The target is a winged helix-turn-helix transcriptional regulator from Bacillaceae, a member of a family best known for binding DNA. The binder is a minibinder of 87 residues.

Target sequence: MAHPYENMNKYWTDIYYHLHYEHKEKLTHQTIRILQHIEKTSQTGINELAEKMDVSQNTASEHVKRLMTKKYVRKQRDVVDERKVILTLTELGQEVLYRNTSLDEEKLQAIMEKLEERDQKKILEGLQLLSEAVQHVRPN

Starting design: HLSRDALKDIAFLLEEATLAIRFIYPGKPYEPITDEEVRERMREAEKLLDRYNAPEELKRRVMEALRRRDSEELRRIYEEVRRLIRQ

Structure prediction before any mutation:
Amino acid sequence: MAHPYENMNKYWTDIYYHLHYEHKEKLTHQTIRILQHIEKTSQTGINELAEKMDVSQNTASEHVKRLMTKKYVRKQRDVVDERKVILTLTELGQEVLYRNTSLDEEKLQAIMEKLEERDQKKILEGLQLLSEAVQHVRPN
Amino acid sequence: HLSRDALKDIAFLLEEATLAIRFIYPGKPYEPITDEEVRERMREAEKLLDRYNAPEELKRRVMEALRRRDSEELRRIYEEVRRLIRQ
């Protein structure tokens, strides 16, 4: 028999398997992590990205150039130190990242609307509790 | 004799290729890696390995593993490279 938390993994996997977006632009796992880092870190430079990726600065720069060619990332100069270049996601980069990491909200809404309102609330509250509880865990 | 930067860059490429072949995304059944994507990864690998003047044996192993979509061999090479980084 499954441990109670093992059942949660099954539920999560089932939910994601059925409700994820259909990907038109498939991102690699490492590209997703890079875009997430840029999104969540307010001051991402090339050096910091190279350290995060554990690669040479030349390779980090080439990766950024590719993401800029795809229009997912842009460079701008730091307002405080104009010698420093910082990376930000474009609107297209944010959209592609979101579609590659999120449930399809139209599919989710269609399923949730078939449930009674009290069950919708239970699901939302349960997920919110877990989401808040994990905020102290360092992401990989 | 490859530099630490060369080893890091090669390891990154190998890990990315391994993940792409194995479809390691949570809960998603993906289509297999396409022939075009394999060719693109082979071009990038050859460019990187040539830039660093990697030993011909390493280059041959990496290129053959990519051509055959051999994720287990790519992972083995990755682990060998990571051990060298830690020296």
């Amino acid at each position: 028999m499954a441990h109670p938390y093992e059942n949660m993994n099954k539920y999560w996997t089932d939910i994601y398997y059925h409700l994820h977006y259909e990907h038109k632009e498939k991102l690699t796992h490492q590209t997703i992590r890079i875009l997430q880092h840029i999104e969540k870190t307010s001051q991402t430079g090339i050096n910091e990205l190279a350290e995060k990726m554990d690669v040479s600065q030349n390779t980090a720069s080439e990766h950024v150039k590719r993401l800029m060619t795809k229009k997912y990332v842009r460079k701008q100069r730091d307002v405080v130190d104009e010698r420093k270049v910082i990376l930000t996601l474009t609107e297209l980069g944010q959209e592609v990242l979101y579609r590659n990491t999120s449930l399809d909200e139209e599919k989710l809404q269609a399923i949730m609307e078939k449930l009674e309102e009290r069950d919708q609330k239970k699901i939302l509250e349960g997920l919110q509790l877990l989401s808040e509880a994990v905020q102290h865990v360092r992401p990989n | 004799h490859l530099s630490r930067d060369a080893l890091k860059d090669i390891a990154f490429l190998l890990e990315e290729a391994t993940l792409a072949i194995r479809f390691i995304y949570p809960g998603k059944p993906y289509e297999p890696i396409t022939d075009e994507e394999v060719r693109e990864r082979m071009r990038e690998a050859e460019k990187l390995l040539d830039r660093y003047n990697a030993p011909e044996e390493l280059k041959r192993r990496v290129m053959e593993a990519l051509r055959r979509r051999d994720s287990e061999e790519l992972r083995r090479i990755y682990e060998e490279v990571r051990r060298l980084i830690r020296q």

The starting design lays its first helix along the target. At one end of the contact, the binder's Asp5, Lys8 and Asp9 meet the target loop holding Asp54 and Ser56, and Asp9 also reaches Thr59 on the neighboring helix. Further along, the binder's Phe12 sits among the target's Gln30, Met53, Val55 and His63, while Glu15 and Glu16 face Gln30 and Thr28. The binder's next loop brings Tyr25 and Lys28 to target histidines. Two salt bridges lie outside that first helix: binder Arg51 with target Glu62, and binder Arg82 with target Asp54.

Every structure and ranking here is a structure prediction model's output, and none has been tested in the laboratory. Each mutant is built on the best sequence so far, called the parent sequence, and compared with it.

## Histidine in place of Leu48

Leu48 is on the binder's second helix, where it makes only marginal contact with the target's Thr59. The mutant is less likely to bind, by the model, so the parent sequence stays as it is. The model no longer settles on a trustworthy placement, which leaves no new contacts to read. Histidine is more polar than leucine, and that may suit this spot poorly.

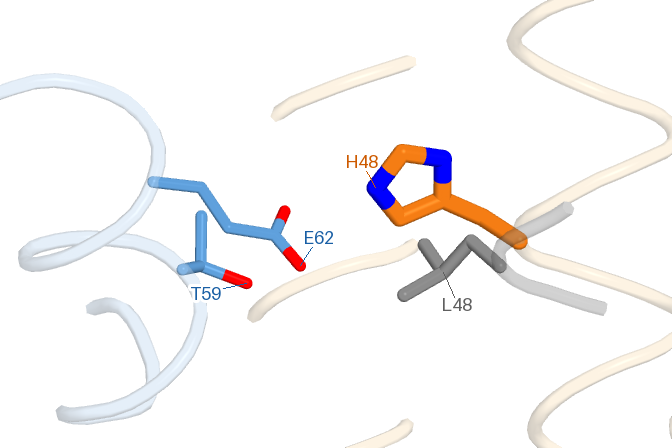
Close-up of histidine in place of Leu48, with the old side chain in gray, the new one in orange and the target's Thr59 and Glu62 in blue. Throughout, dashed lines are the polar contacts of just the one model drawn; the description keeps to bonds found in a majority of the models.

## Leucine in place of Gly27

Gly27 lies in the binder's loop after the first helix, just brushing the target's Tyr16 and Tyr17. With leucine there, the prediction comes out level, and the mutation is not carried forward. The binder shifts somewhat on the target; Leu27 grazes Tyr16 alone, and the binder's Lys28 leaves the target's His23. The added greasy side chain apparently finds little to bury itself against.

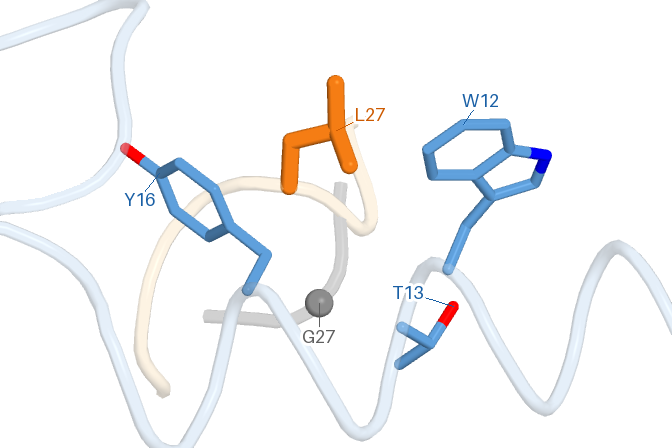
Close-up of leucine in place of Gly27, near the target's Trp12, Thr13 and Tyr16.

## Tyrosine in place of Glu16

Glu16, on the binder's first helix, hydrogen-bonds to the target's Thr28 and rests against Thr28 and Gln30. The tyrosine mutant comes out behind in the prediction, and the parent sequence is kept. No dependable placement emerges, so the fate of those contacts is unknown. Losing the acid's negative charge is one plausible reason.

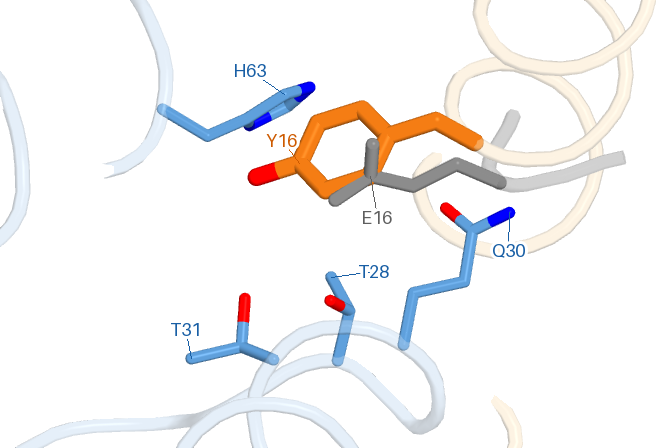
Close-up of tyrosine in place of Glu16, with the target's Thr28, Gln30, Thr31 and His63.

## Leucine in place of Glu16

The same glutamate, with the same contacts to the target's Thr28 and Gln30, now gives way to leucine. By the model, this mutant too is less likely to bind than the parent sequence, which remains in place. Again the placement is too uncertain to interpret. Leucine can neither carry a charge nor hydrogen-bond through its side chain, which probably counts against it beside polar residues.

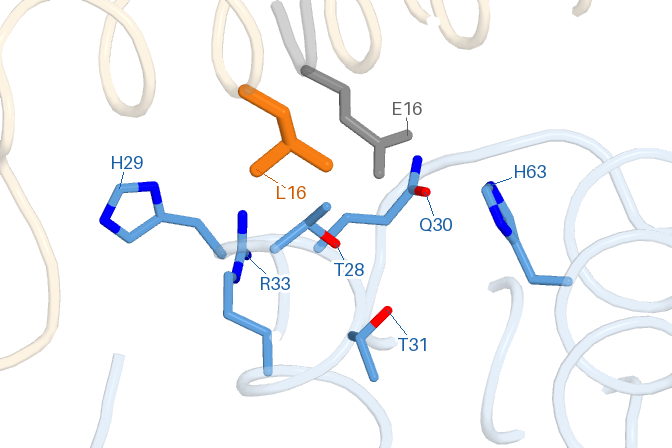
Close-up of leucine in place of Glu16, with the target's Thr28, His29, Gln30, Thr31, Arg33 and His63.

## Aspartate in place of Glu16

This mutation keeps the acid at position 16 but shortens it, starting from the glutamate that touches the target's Thr28 and Gln30. The mutant comes out ahead in the prediction and becomes the parent sequence. Asp16 hydrogen-bonds to the backbone of the target's Gln30 and sits against that residue, while the contacts with Thr28 disappear. The binder's Lys28 also leaves the target's His23. A shorter acid seems to fit closer to Gln30 while keeping its charge.

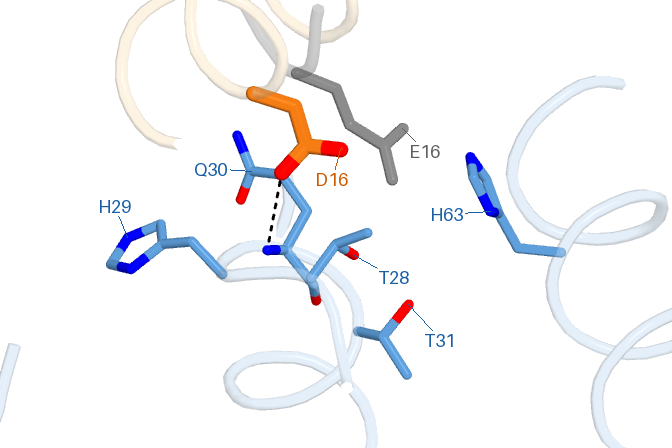
Close-up of aspartate in place of Glu16, with the target's Thr28, His29, Gln30, Thr31 and His63.

## Leucine in place of Phe12

Phe12, in the middle of the binder's first helix, nestles among the target's Gln30, Met53, Val55 and His63. The leucine mutant falls far behind in the prediction, and the parent sequence is retained. Leu12 still meets Gln30 and Val55 but no longer Met53 or His63, and the binder's Glu15 loses its hydrogen bond to Gln30. Leucine is smaller and lacks the aromatic ring, so it likely fills this site less well.

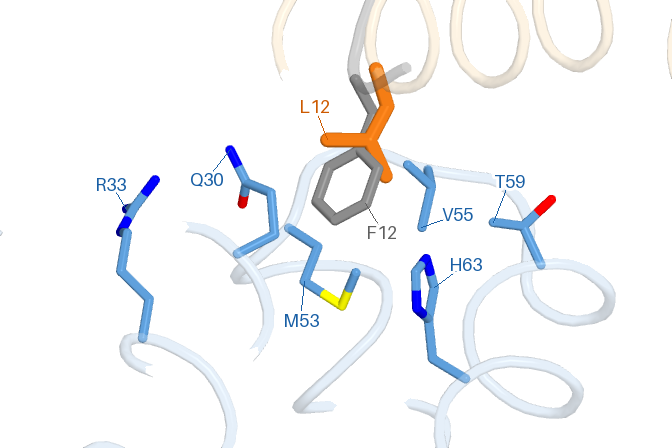
Close-up of leucine in place of Phe12, with the target's Gln30, Arg33, Met53, Val55, Thr59 and His63.

## Glutamine in place of Asp16

Asp16 now hydrogen-bonds to the backbone of the target's Gln30 and rests against its side. Glutamine makes the mutant less likely to bind, by the model, and aspartate stays. Gln16 still leans on Gln30 but drops the hydrogen bond, and the binder's Glu15 loses its own bond to the same target residue. Glutamine is longer than aspartate and uncharged; either difference could matter.

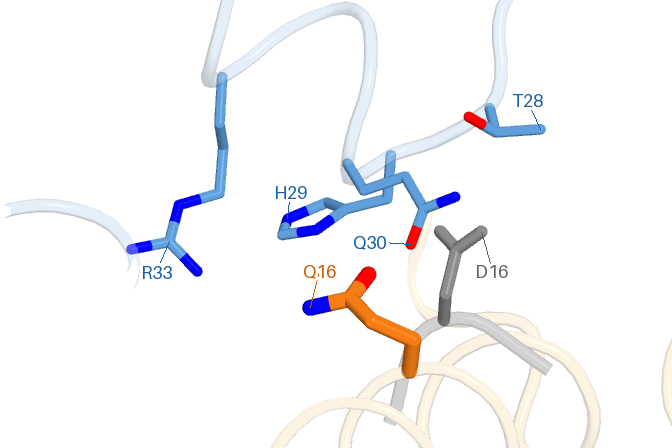
Close-up of glutamine in place of Asp16, with the target's Thr28, His29, Gln30 and Arg33.

## Threonine in place of Glu15

Glu15, also on the binder's first helix, hydrogen-bonds to the target's Gln30. The threonine mutant ranks behind the parent sequence in the prediction and is set aside. Thr15 only skims Gln30, without the hydrogen bond. Its side chain is shorter and probably cannot reach as far.

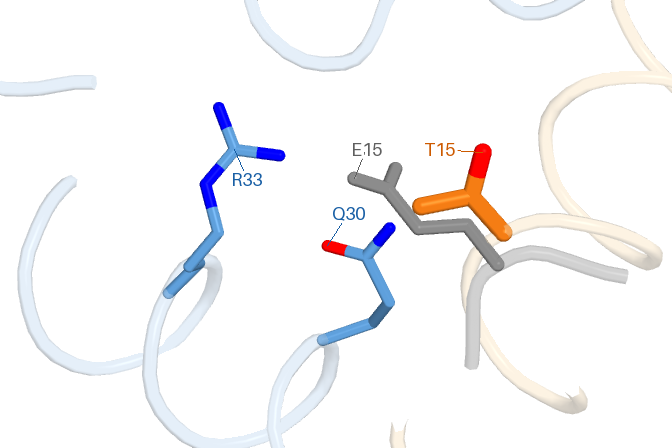
Close-up of threonine in place of Glu15, with the target's Gln30 and Arg33.

## Asparagine in place of Asp5

Asp5, near the start of the binder's first helix, lies against the target's Ser56. Swapping in asparagine leaves the predicted ranking essentially unchanged, and the parent sequence keeps its aspartate. Asn5 holds the same contact with Ser56. The two side chains are nearly the same size, so the negative charge appears to add little here.

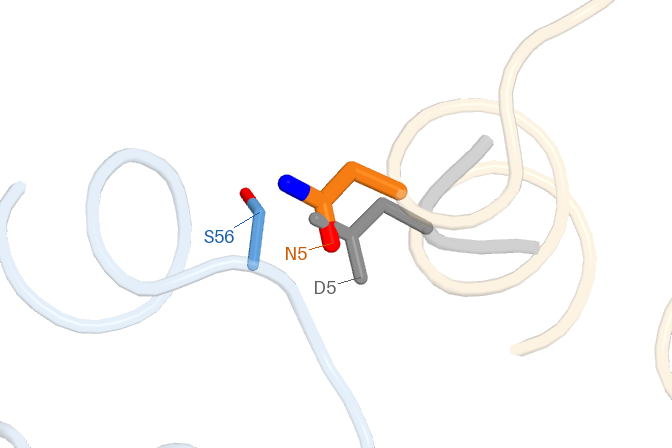
Close-up of asparagine in place of Asp5, beside the target's Ser56.

## Glutamine in place of Asp5

Here the same aspartate, resting on the target's Ser56, is exchanged for a longer, uncharged side chain. The model sees no real difference in how likely the mutant is to bind, and the parent sequence stands. Gln5 keeps touching Ser56, but the binder shifts. Its Asp16 picks up a hydrogen bond and packing with the target's Thr28 and a salt bridge with Arg66, while the salt bridges from binder Arg51 to target Glu62 and from binder Arg82 to target Asp54 are lost. These gains and losses may roughly cancel.

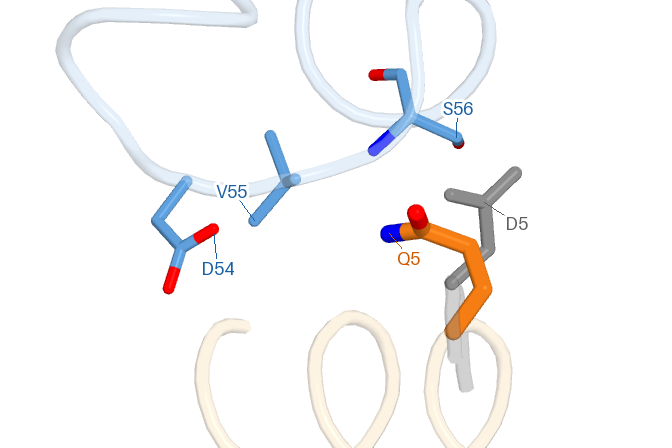
Close-up of glutamine in place of Asp5, with the target's Asp54, Val55 and Ser56.

## Glutamate in place of Asp9

Asp9, on the binder's first helix, hydrogen-bonds to the side chain and backbone of the target's Ser56 and to Thr59, which it also packs against. Glutamate makes the mutant far less likely to bind, by the model, and the parent sequence is unchanged. No reliable placement is found. Because the charge is preserved, the extra length is the likelier culprit.

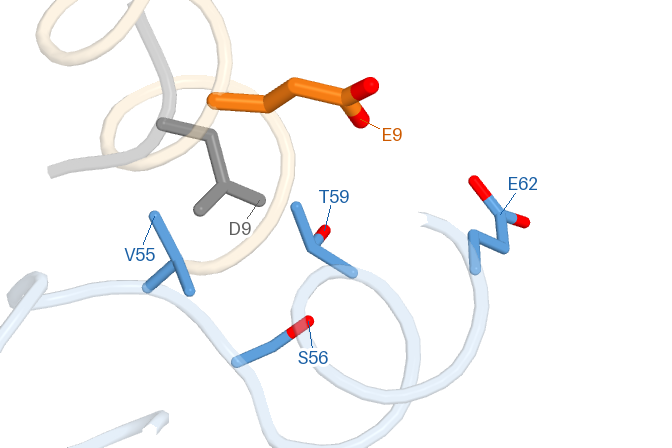
Close-up of glutamate in place of Asp9, with the target's Val55, Ser56, Thr59 and Glu62.

## Histidine in place of Tyr30

Tyr30 is in the binder's loop, up against the target's His23. The histidine mutant is about as likely to bind as the parent sequence, by the model, and is not adopted. His30 leaves His23 and merely grazes the target's Tyr17. The tyrosine's contact with His23 therefore seems to contribute little to the prediction.

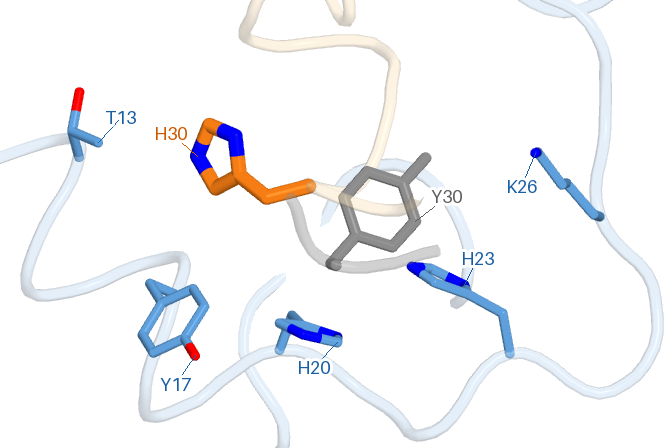
Close-up of histidine in place of Tyr30, with the target's Thr13, Tyr17, His20, His23 and Lys26.

## Threonine in place of Asp9

The mutation returns to Asp9 and its hydrogen bonds with the target's Ser56 and Thr59, this time bringing in a side chain that is polar but uncharged. The mutant lands far behind in the prediction, so Asp9 remains. Once more the model gives no placement worth reading. Threonine can still hydrogen-bond, which suggests that the missing carboxylate is what hurts.

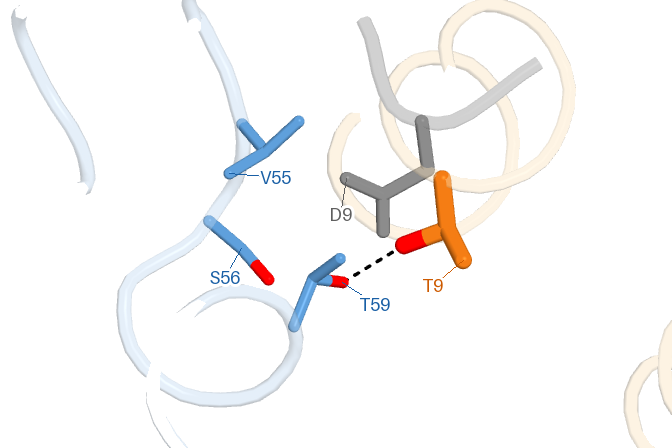
Close-up of threonine in place of Asp9, with the target's Val55, Ser56 and Thr59.

## Glutamine in place of Tyr30

Tyr30 of the binder, still resting on the target's His23, is now exchanged for a flexible polar residue. The prediction barely moves, and the parent sequence carries on with tyrosine. Gln30 makes no lasting contact with the target. An aromatic ring at this position looks dispensable in that setting.

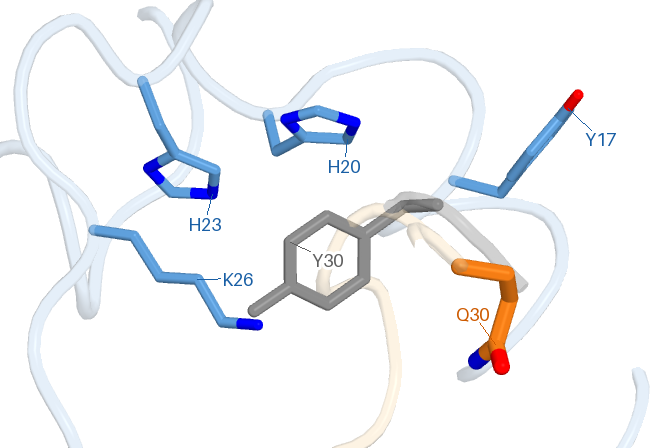
Close-up of glutamine in place of Tyr30, with the target's Tyr17, His20, His23 and Lys26.

## Alanine in place of Pro26

Pro26 is in the binder's loop and has no steady contact with the target. The alanine mutant is more likely to bind, by the model, and becomes the new parent sequence. Ala26 itself only brushes the target's His29. Elsewhere, the binder's Asp16 gains a hydrogen bond to the backbone of His29, and its Glu37 forms a salt bridge with the target's Lys26. Without proline's rigid ring, the loop may adjust more freely.

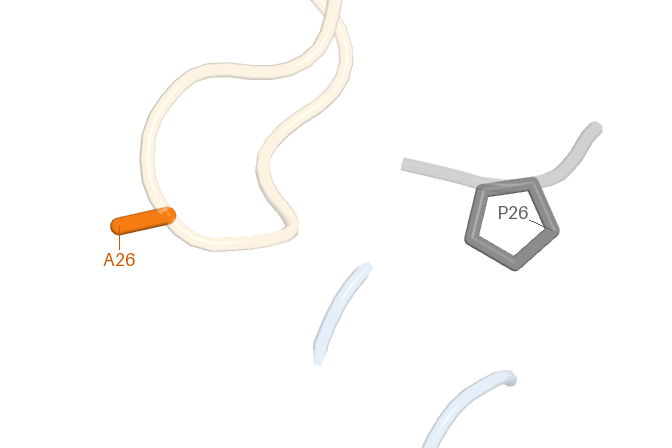
Close-up of alanine in place of Pro26, with the old binder laid onto the new pose and no target residue close enough to be drawn.

## Glycine in place of Ala6

Ala6 is on the binder's first helix and does not steadily touch the target. The glycine mutant comes out far behind in the prediction, and alanine is kept. Gly6 makes no contact either, but the hydrogen bond from Phe12's backbone to the target's Gln30 is lost, as is the one from Asp16 to the backbone of His29. Glycine tends to loosen helices, which may disturb the residues that do make contact.

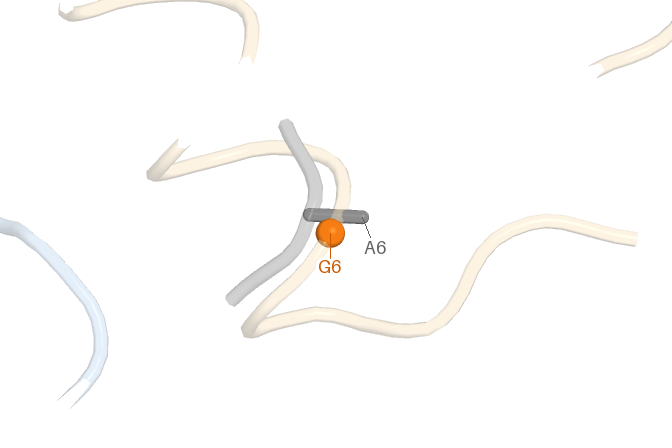
Close-up of glycine in place of Ala6, where no target residue is close enough to be drawn.

## Phenylalanine in place of Arg41

Arg41, on the binder's second helix, has only a slight contact with the target's Thr28. The phenylalanine mutant comes out ahead in the prediction and replaces the parent sequence. Phe41 touches Thr28 just as lightly. The gains are elsewhere: the binder's Asp16 hydrogen-bonds to Thr28, and its Glu31 packs against the target's Lys26. The contacts at position 41 do not themselves explain the result.

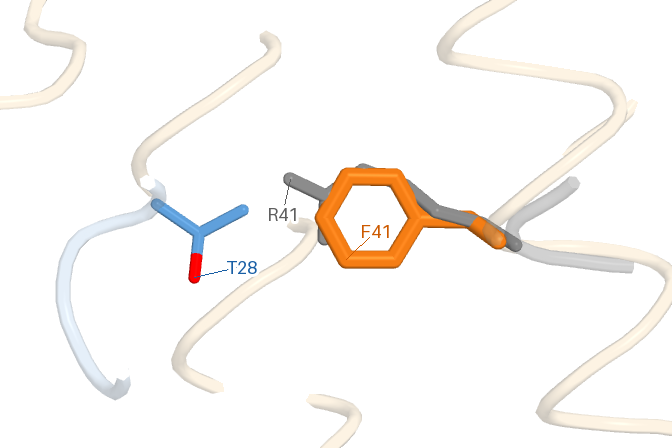
Close-up of phenylalanine in place of Arg41, beside the target's Thr28.

## The final design and what this target wants

The best design of the run combines aspartate at 16, alanine at 26 and phenylalanine at 41. By the model, it is far more likely to bind than the starting design, and its interface is predicted with confidence.

Final design: HLSRDALKDIAFLLEDATLAIRFIYAGKPYEPITDEEVREFMREAEKLLDRYNAPEELKRRVMEALRRRDSEELRRIYEEVRRLIRQ

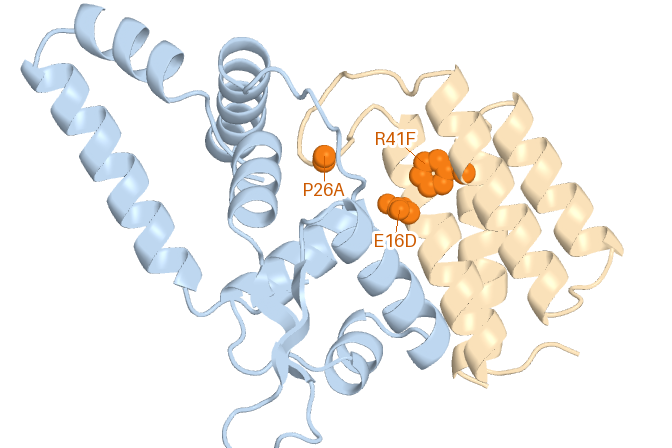
The whole final complex, with the target in pale blue, the binder in pale orange and the side chains that differ from the starting design as orange spheres.

The predictions favor a binder whose first helix carries most of the interface. Position 9 calls for aspartate, facing the target's Ser56 and Thr59; neither a longer acid nor an uncharged threonine substitutes. Position 12 favors phenylalanine over leucine among Gln30, Met53, Val55 and His63. Position 15 does better with glutamate, which reaches Gln30, than with threonine. Position 16 favors a short acid near Thr28, His29 and Gln30: aspartate beats glutamate, and the uncharged replacements fall behind.

Some positions matter without touching much. The predictions favor alanine over glycine at 6, leucine over histidine at 48, alanine over proline at 26 and phenylalanine over arginine at 41, though the reasons for these last two are less certain.

Other positions are tolerant. At 5, aspartate, asparagine and glutamine rank alike, as do tyrosine, histidine and glutamine at 30, at least in the parent sequence where they were tried. Leucine at 27 brings no gain.

Opposite charges also line up in the final model: binder Lys8 and Arg82 with target Asp54, Arg51 with Glu62, and Glu37 with Lys26. None of these binder residues was mutated, so their individual worth is open; one mutant loses the Arg51 and Arg82 pairings without falling behind. What the predictions advise against most strongly is altering Asp9, trimming Phe12 or placing glycine at position 6.